The target is a SPOR domain-containing protein.

Target sequence: MARVQAKPWGVQIAGNFNRSAAIKQYQRMRSQFSRLLSNYEPMVSHVRSPIGRRGIYAVRIGADSRADANSICSKLRNAGAACIVMRNR

Starting minibinder sequence: NKKIYELEMTKKEKKKARILRKAIRKGAKVAVKDIKKLFKLMQELKEENFEAFAYVVVELADKAGVSSDEALEAANSEKLFKKVLKKIK

Co-folded model of the target and the binder:
Amino acid sequence: MARVQAKPWGVQIAGNFNRSAAIKQYQRMRSQFSRLLSNYEPMVSHVRSPIGRRGIYAVRIGADSRADANSICSKLRNAGAACIVMRNR
Amino acid sequence: NKKIYELEMTKKEKKKARILRKAIRKGAKVAVKDIKKLFKLMQELKEENFEAFAYVVVELADKAGVSSDEALEAANSEKLFKKVLKKIK
Repeated sequence: MARVQAKPWGVQIAGNFNRSAAIKQYQRMRSQFSRLLSNYEPMVSHVRSPIGRRGIYAVRIGADSRADANSICSKLRNAGAACIVMRNR
Repeated sequence: NKKIYELEMTKKEKKKARILRKAIRKGAKVAVKDIKKLFKLMQELKEENFEAFAYVVVELADKAGVSSDEALEAANSEKLFKKVLKKIK
């Protein structure tokens, strides 16, 4: 089984304070945008915040560069999906 | 496959995010005259720190009871931001 490794960039495709809700959102998106998403195995991360008690559960696709992340997100947005490009720490 | 990250923010970014978080918690009680300033802070945070922006969008969706897609649209439109904020009691 291949493991998703940390990448310098990411595309957040789902996020929620509740883990199950974030995964459900991802599953709906994978079903709706299967042509774009079937080749990626996203990672679920718990992202803690310095300004609040609750972190979020983020579902993100890793990318080797900003350009790759932008390309993924542009394709998703053109298909009607929401996404946010970000730098992984 | 769980990872825990600490969302990094500069002092300036934390201040902006805290202002936005407080406004989101106030919701409909936010004065109309303040909406434009809050939306400007949202755009500044988006340009400075996409991950901090993503966190605020998740909080907006959670507090307003709207989808992640709707919250993201609201984070990019002053008119929609006002509308979504007013849903928070």

Nothing here is measured at the bench: all structures and all effects on binding are computational predictions.

## Variant 1: D62L

In the prediction, D62L seems to hurt binding relative to the starting design, which is the current lead. D62, on the binder's third helix, rests against target F17 and forms a salt bridge with target R54. Leucine cannot pair with arginine, which may explain the loss, although the variant cannot be placed reliably on the target.

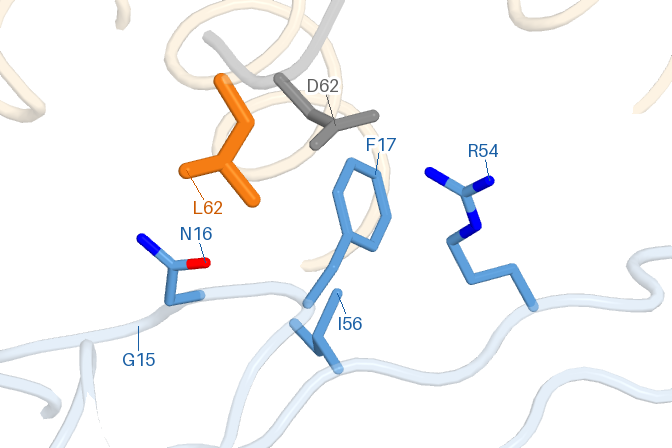
D62L near target F17, R54 and I56, with the old side chain in gray, the new one in orange and target residues in blue. Dashes in these pictures mark polar contacts in a single prediction; the discussion ignores those that don't recur across predictions.

## Variant 2: K14I and D62H

Together, K14I and D62H are predicted to be detrimental to binding relative to the current lead. K14, on the binder's first helix, lies against target P50 and I51, while histidine at position 62 removes the negative charge facing target R54. The new binding mode is uncertain, and neither mutation can be blamed alone.

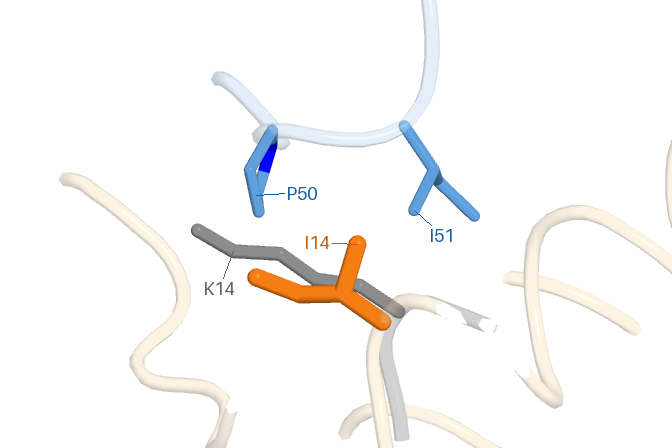
K14I beside target P50 and I51.

## Variant 3: E51L

In the E51L variant, the binder's predicted hold on the target is much weaker. E51, on the binder's third helix, forms a salt bridge with target R60 and touches target M86. Leucine might suit the methionine but offers the arginine no counter-charge. No dependable complex emerges, so the importance of that charge is an inference.

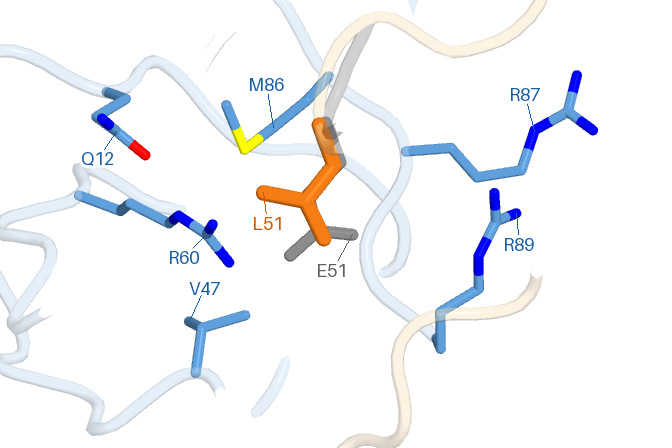
E51L, overlaid on the earlier design's pose, near target V47, R60 and M86.

## Variant 4: K2R

The modelled interaction of the K2R variant keeps roughly the strength of the current lead, which stays in place. K2, in the binder's N-terminal loop, touches target R19 despite their like charges. Arginine gives up that contact but stays close, so any repulsion presumably persists.

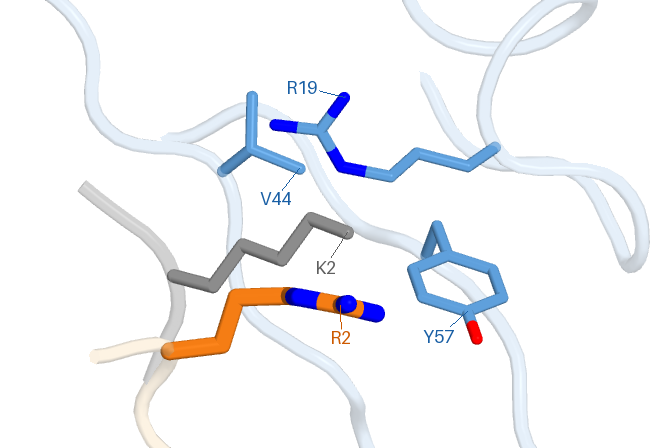
K2R near target R19, V44 and Y57.

## Variant 5: E59Q and D62N

For E59Q with D62N, the prediction flags a possible loss of affinity. Both original residues lean on target F17 from the third helix, and D62 also pairs with target R54. The amides preserve size while removing charge, which suggests an electrostatic cost, but their effects are not separated and their contacts are unresolved.

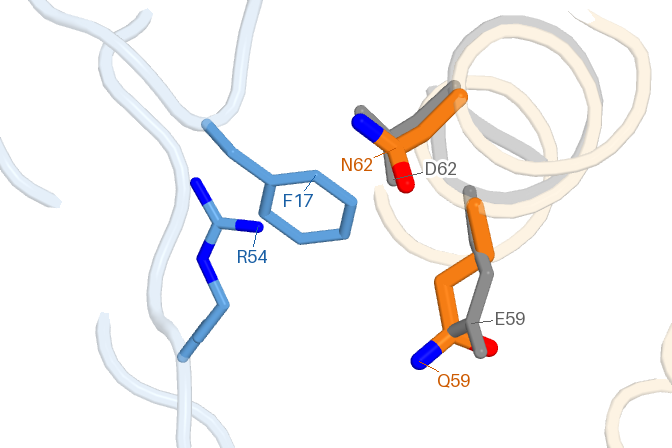
E59Q and D62N with target F17 and R54.

## Variant 6: E6K

With E6K, affinity for the target is expected to decrease. E6, on the binder's strand, lies along target R48 and forms a salt bridge with it. Lysine would bring a like charge to that arginine, so repulsion is plausible, though there is no trustworthy structure in which to check it.

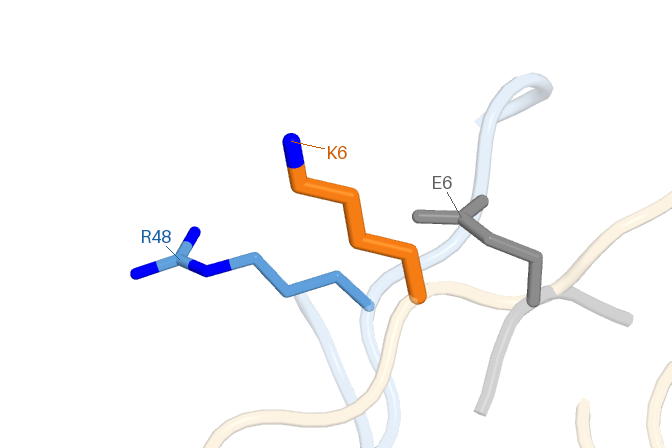
E6K beside target R48.

## Variant 7: F53A and Y55G

As computed, F53A with Y55G seems to hurt binding severely. On the binder's third helix, F53 covers target I84, while Y55 fits among target F17, S49, I51 and I56 and hydrogen-bonds to the backbone of target R54. The variant has no well-defined placement. Lost aromatic surface is a likely cause, and glycine may also destabilize the helix.

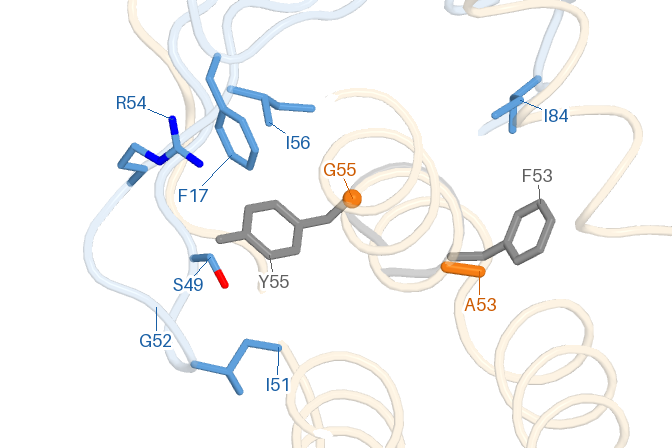
F53A and Y55G, overlaid on the earlier design's pose, near target F17, I51, I56 and I84.

## Variant 8: N49W and V58L

N49W with V58L is predicted to be strongly detrimental to binding. Binder N49 sits in a loop and only grazes target R89, whereas binder V58 nestles against target G15, N16, F17 and I56. Both replacements are larger and either could crowd the interface, but the predicted complex is too uncertain to show this.

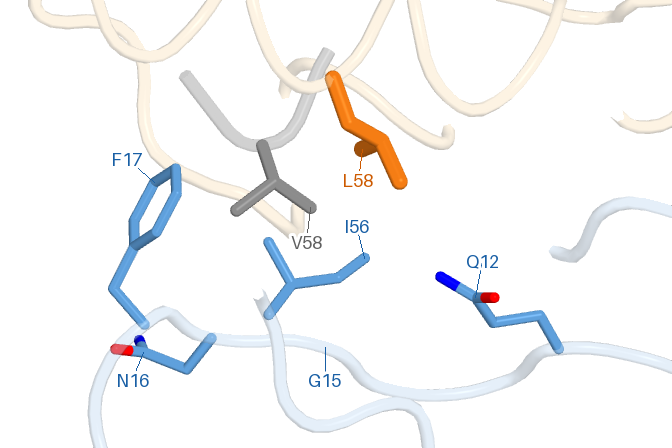
V58L among target G15, N16, F17 and I56.

## Variant 9: E6R and D62N

With E6R and D62N, the binder's modelled hold on the target is weaker. The original acids pair with target R48 and R54, respectively, and their replacements offer a like charge and a neutral amide. Although the new contacts cannot be assigned, the result agrees with the earlier losses at both positions.

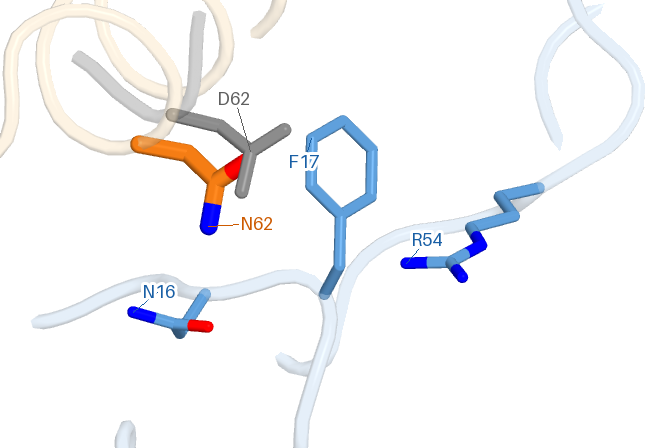
D62N near target N16, F17 and R54.

## Variant 10: E51Y

The predicted interaction of the E51Y variant loses considerable strength against the current lead. Tyrosine replaces the glutamate that meets target R60 and M86, and no reliable binding geometry results. Since aliphatic and aromatic replacements both fare badly, the carboxylate facing target R60 is probably what matters.

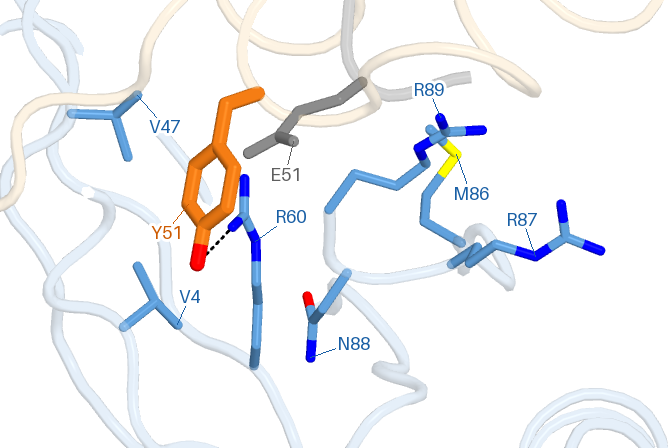
E51Y near target V47, R60, M86 and R89.

## Variant 11: K3G

For K3G, the prediction flags a possible large gain in affinity, and this variant becomes the current lead. K3, in the loop before the binder's strand, touches target M43 and makes a backbone hydrogen bond with target H46. Glycine retains only the hydrogen bond.

Elsewhere, binder Y5 trades contact with target S45 for V47 and gains a hydrogen bond to target R60, while binder F50 reaches target W9. Target R48 loses its packing with binder I4 and its salt bridge with binder E6. Glycine's flexibility may let the strand settle more favorably, outweighing these losses.

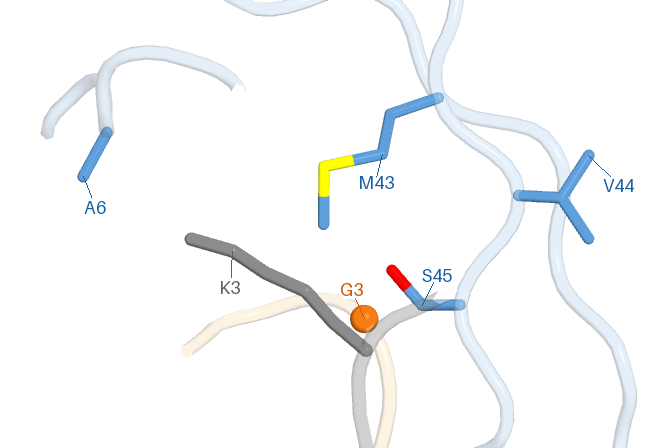
K3G near target M43, V44 and S45.

## Variant 12: E6N and L72M

With E6N and L72M, affinity is expected to fall below that of the new lead. N6 largely withdraws from target R48, on which E6 rests. On the binder's fourth helix, M72 keeps leucine's contacts with target A82, C83 and I84 and adds A14, while binder E51 loses touch with target M86. Either mutation could be responsible.

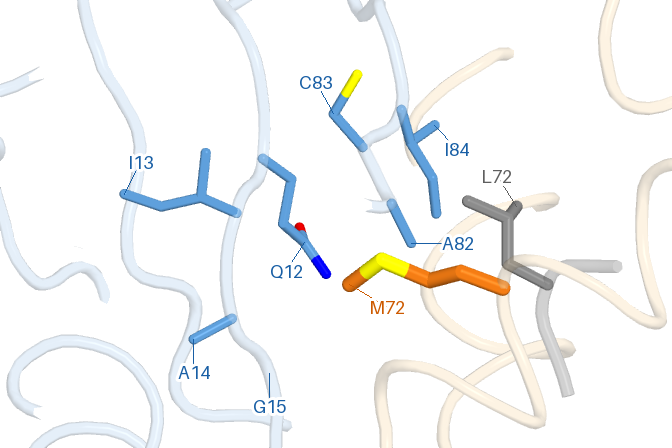
L72M among target A14, A82, C83 and I84.

## Variant 13: E6L and F50Y

Combining E6L with F50Y seems not to matter for predicted binding, and neither is carried forward. L6 extends the contact with target R48 to S49 and P50. Y50 keeps phenylalanine's contacts with target V85 and M86 but loses W9 and R87. The changes may offset each other, and an acid at binder position 6 appears dispensable here.

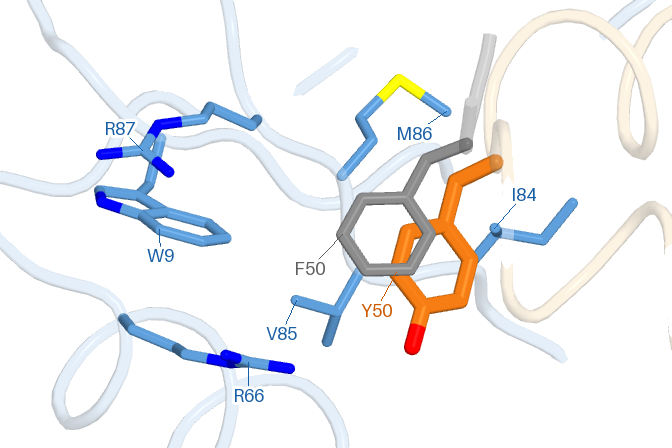
F50Y near target W9, V85, M86 and R87.

## Variant 14: I4D and S68W

I4D with S68W is predicted to be highly beneficial for binding, and both join K3G in the current lead. On the binder's strand, I4 only skims target H46 and R48, whereas D4 rests on the histidine and forms a salt bridge with the arginine.

On the fourth helix, S68 offers a hydrogen bond to target Q25. W68 instead spreads over target Q12, I13, A14, G15 and I84 and hydrogen-bonds to the I13 backbone. The target's small alanine and glycine plausibly leave room for the flat indole ring. Binder F50 also shifts from target W9 to I84. Both mutations look useful, but their shares of the gain are unknown.

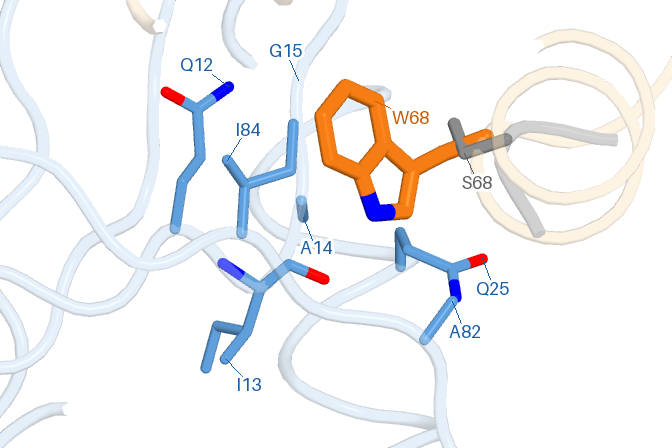
S68W among target Q12, I13, A14, G15, Q25 and I84.

## Variant 15: Y55N and L72Y

With Y55N and L72Y, the binder's computed hold on the target is weaker. N55 retains target I56 but loses tyrosine's contacts with target F17, S49 and I51. Y72 gives up target C83 and gains a hydrogen bond to target R77. Among other shifts, binder K63 approaches the like-charged target R54. Lost packing at position 55 would fit the earlier Y55G variant, though neither isolates that position.

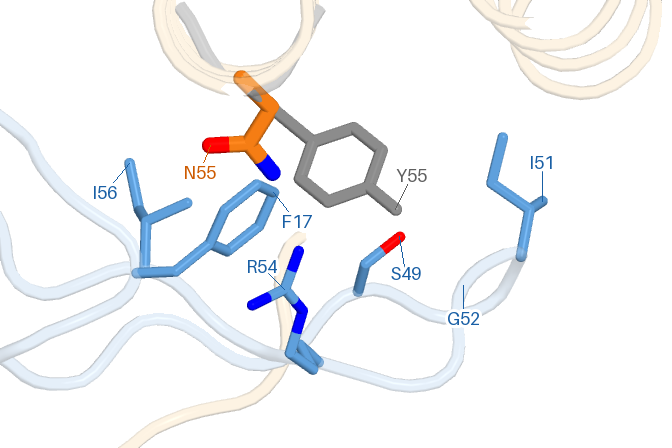
Y55N near target F17, S49, I51 and I56.

## Variant 16: K2T and L72M

With K2T and L72M, the modelled interaction loses strength against the current lead. Binder position 2 remains peripheral as either lysine or threonine. M72 holds target A82 and I84 but loses leucine's contact with C83, and new contacts from binder F50 and D69 apparently do not compensate. Both variants containing L72M fare worse, which casts suspicion on methionine without isolating it.

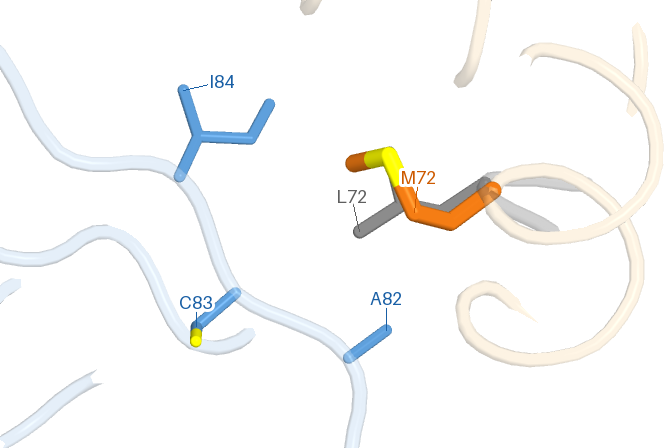
L72M beside target A82, C83 and I84.

## Variant 17: K2R and E6D

For K2R with E6D, the prediction suggests little change in affinity, and the current lead stands. R2, like K2, scarcely reaches the target. D6 forms a salt bridge with target R48, which E6 only brushes, but binder D4 loses its own bridge to that arginine. The acids may simply exchange roles, and a new hydrogen bond from binder G3 to target S45 brings no evident net benefit.

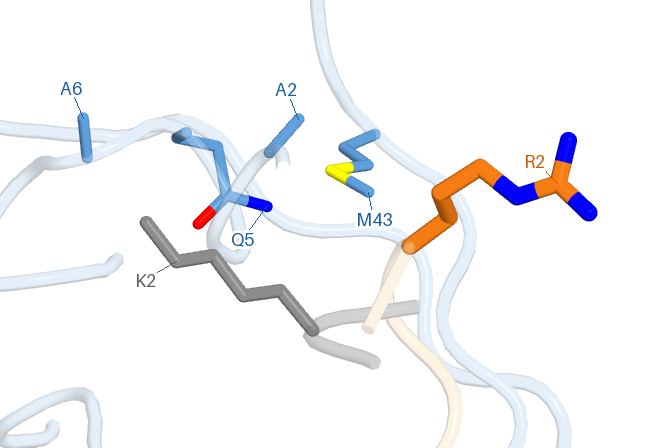
K2R near target A2, Q5, A6 and M43.

## Variant 18: E59F and D69Q

With E59F and D69Q, affinity is expected to increase, and both enter the current lead. F59 touches target F17 as glutamate does, but its aromatic ring may be a better partner. On the fourth helix, Q69 exchanges aspartate's hydrogen bond to target Q25 for one to the backbone of target G80, and contacts target A81 as well as A82. The gain cannot be assigned to either mutation alone.

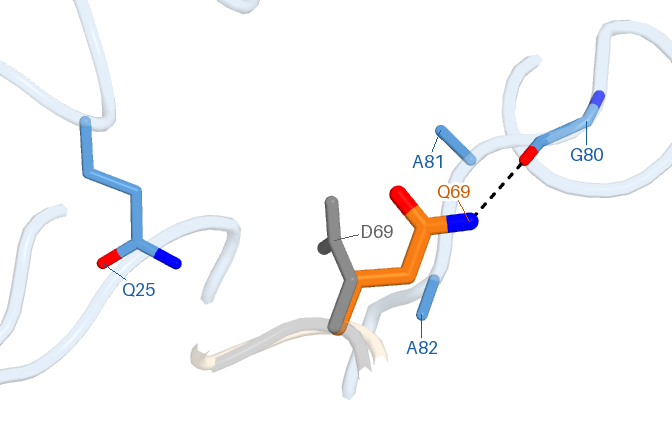
D69Q near target Q25, G80, A81 and A82.

## The final design and the target's preferences

The best design of the series carries K3G, I4D, E59F, S68W and D69Q. It has a well-defined modelled interface and is predicted to bind far better than the starting design.

Final sequence: NKGDYELEMTKKEKKKARILRKAIRKGAKVAVKDIKKLFKLMQELKEENFEAFAYVVVFLADKAGVSWQEALEAANSEKLFKKVLKKIK

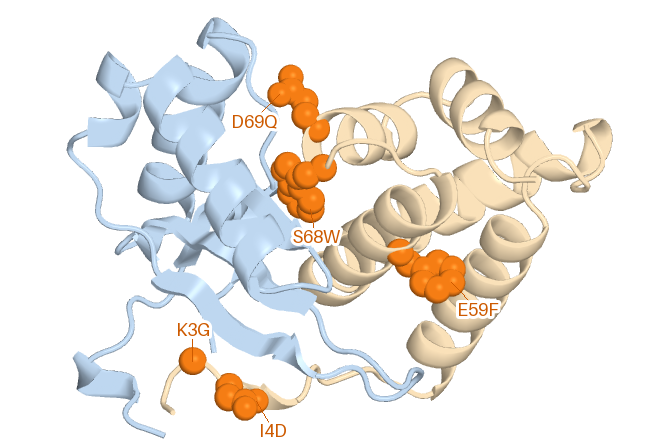
The final complex, with the target in pale blue, the binder in pale orange and side chains that differ from the start as orange spheres.

The predictions favor a binder whose N-terminal segment pairs with the backbone of target H46 and R48 through G3, Y5 and L7. Glycine at position 3 is the only gain traced to a single mutation. An acid at position 4 suits target R48, while position 6 appears to tolerate aspartate or leucine but not a positive charge. Binder E51 is best kept opposite target R60. Aspartate is also favored at position 62, although its salt bridge is absent from the final model.

The helices supply much of the nonpolar surface. Favored designs place aromatic Y55 and F59 and compact V58 around target F17, and F50, F53 and L72 around target I84. Tryptophan at position 68 covers target Q12 to G15, and glutamine at position 69 reaches the target's backbone.

The predictions argue against removing the acids at binder positions 51 and 62. On the less direct evidence of paired mutations, they also discourage shrinking F53 and Y55, enlarging N49 and V58, or replacing L72 with methionine or tyrosine.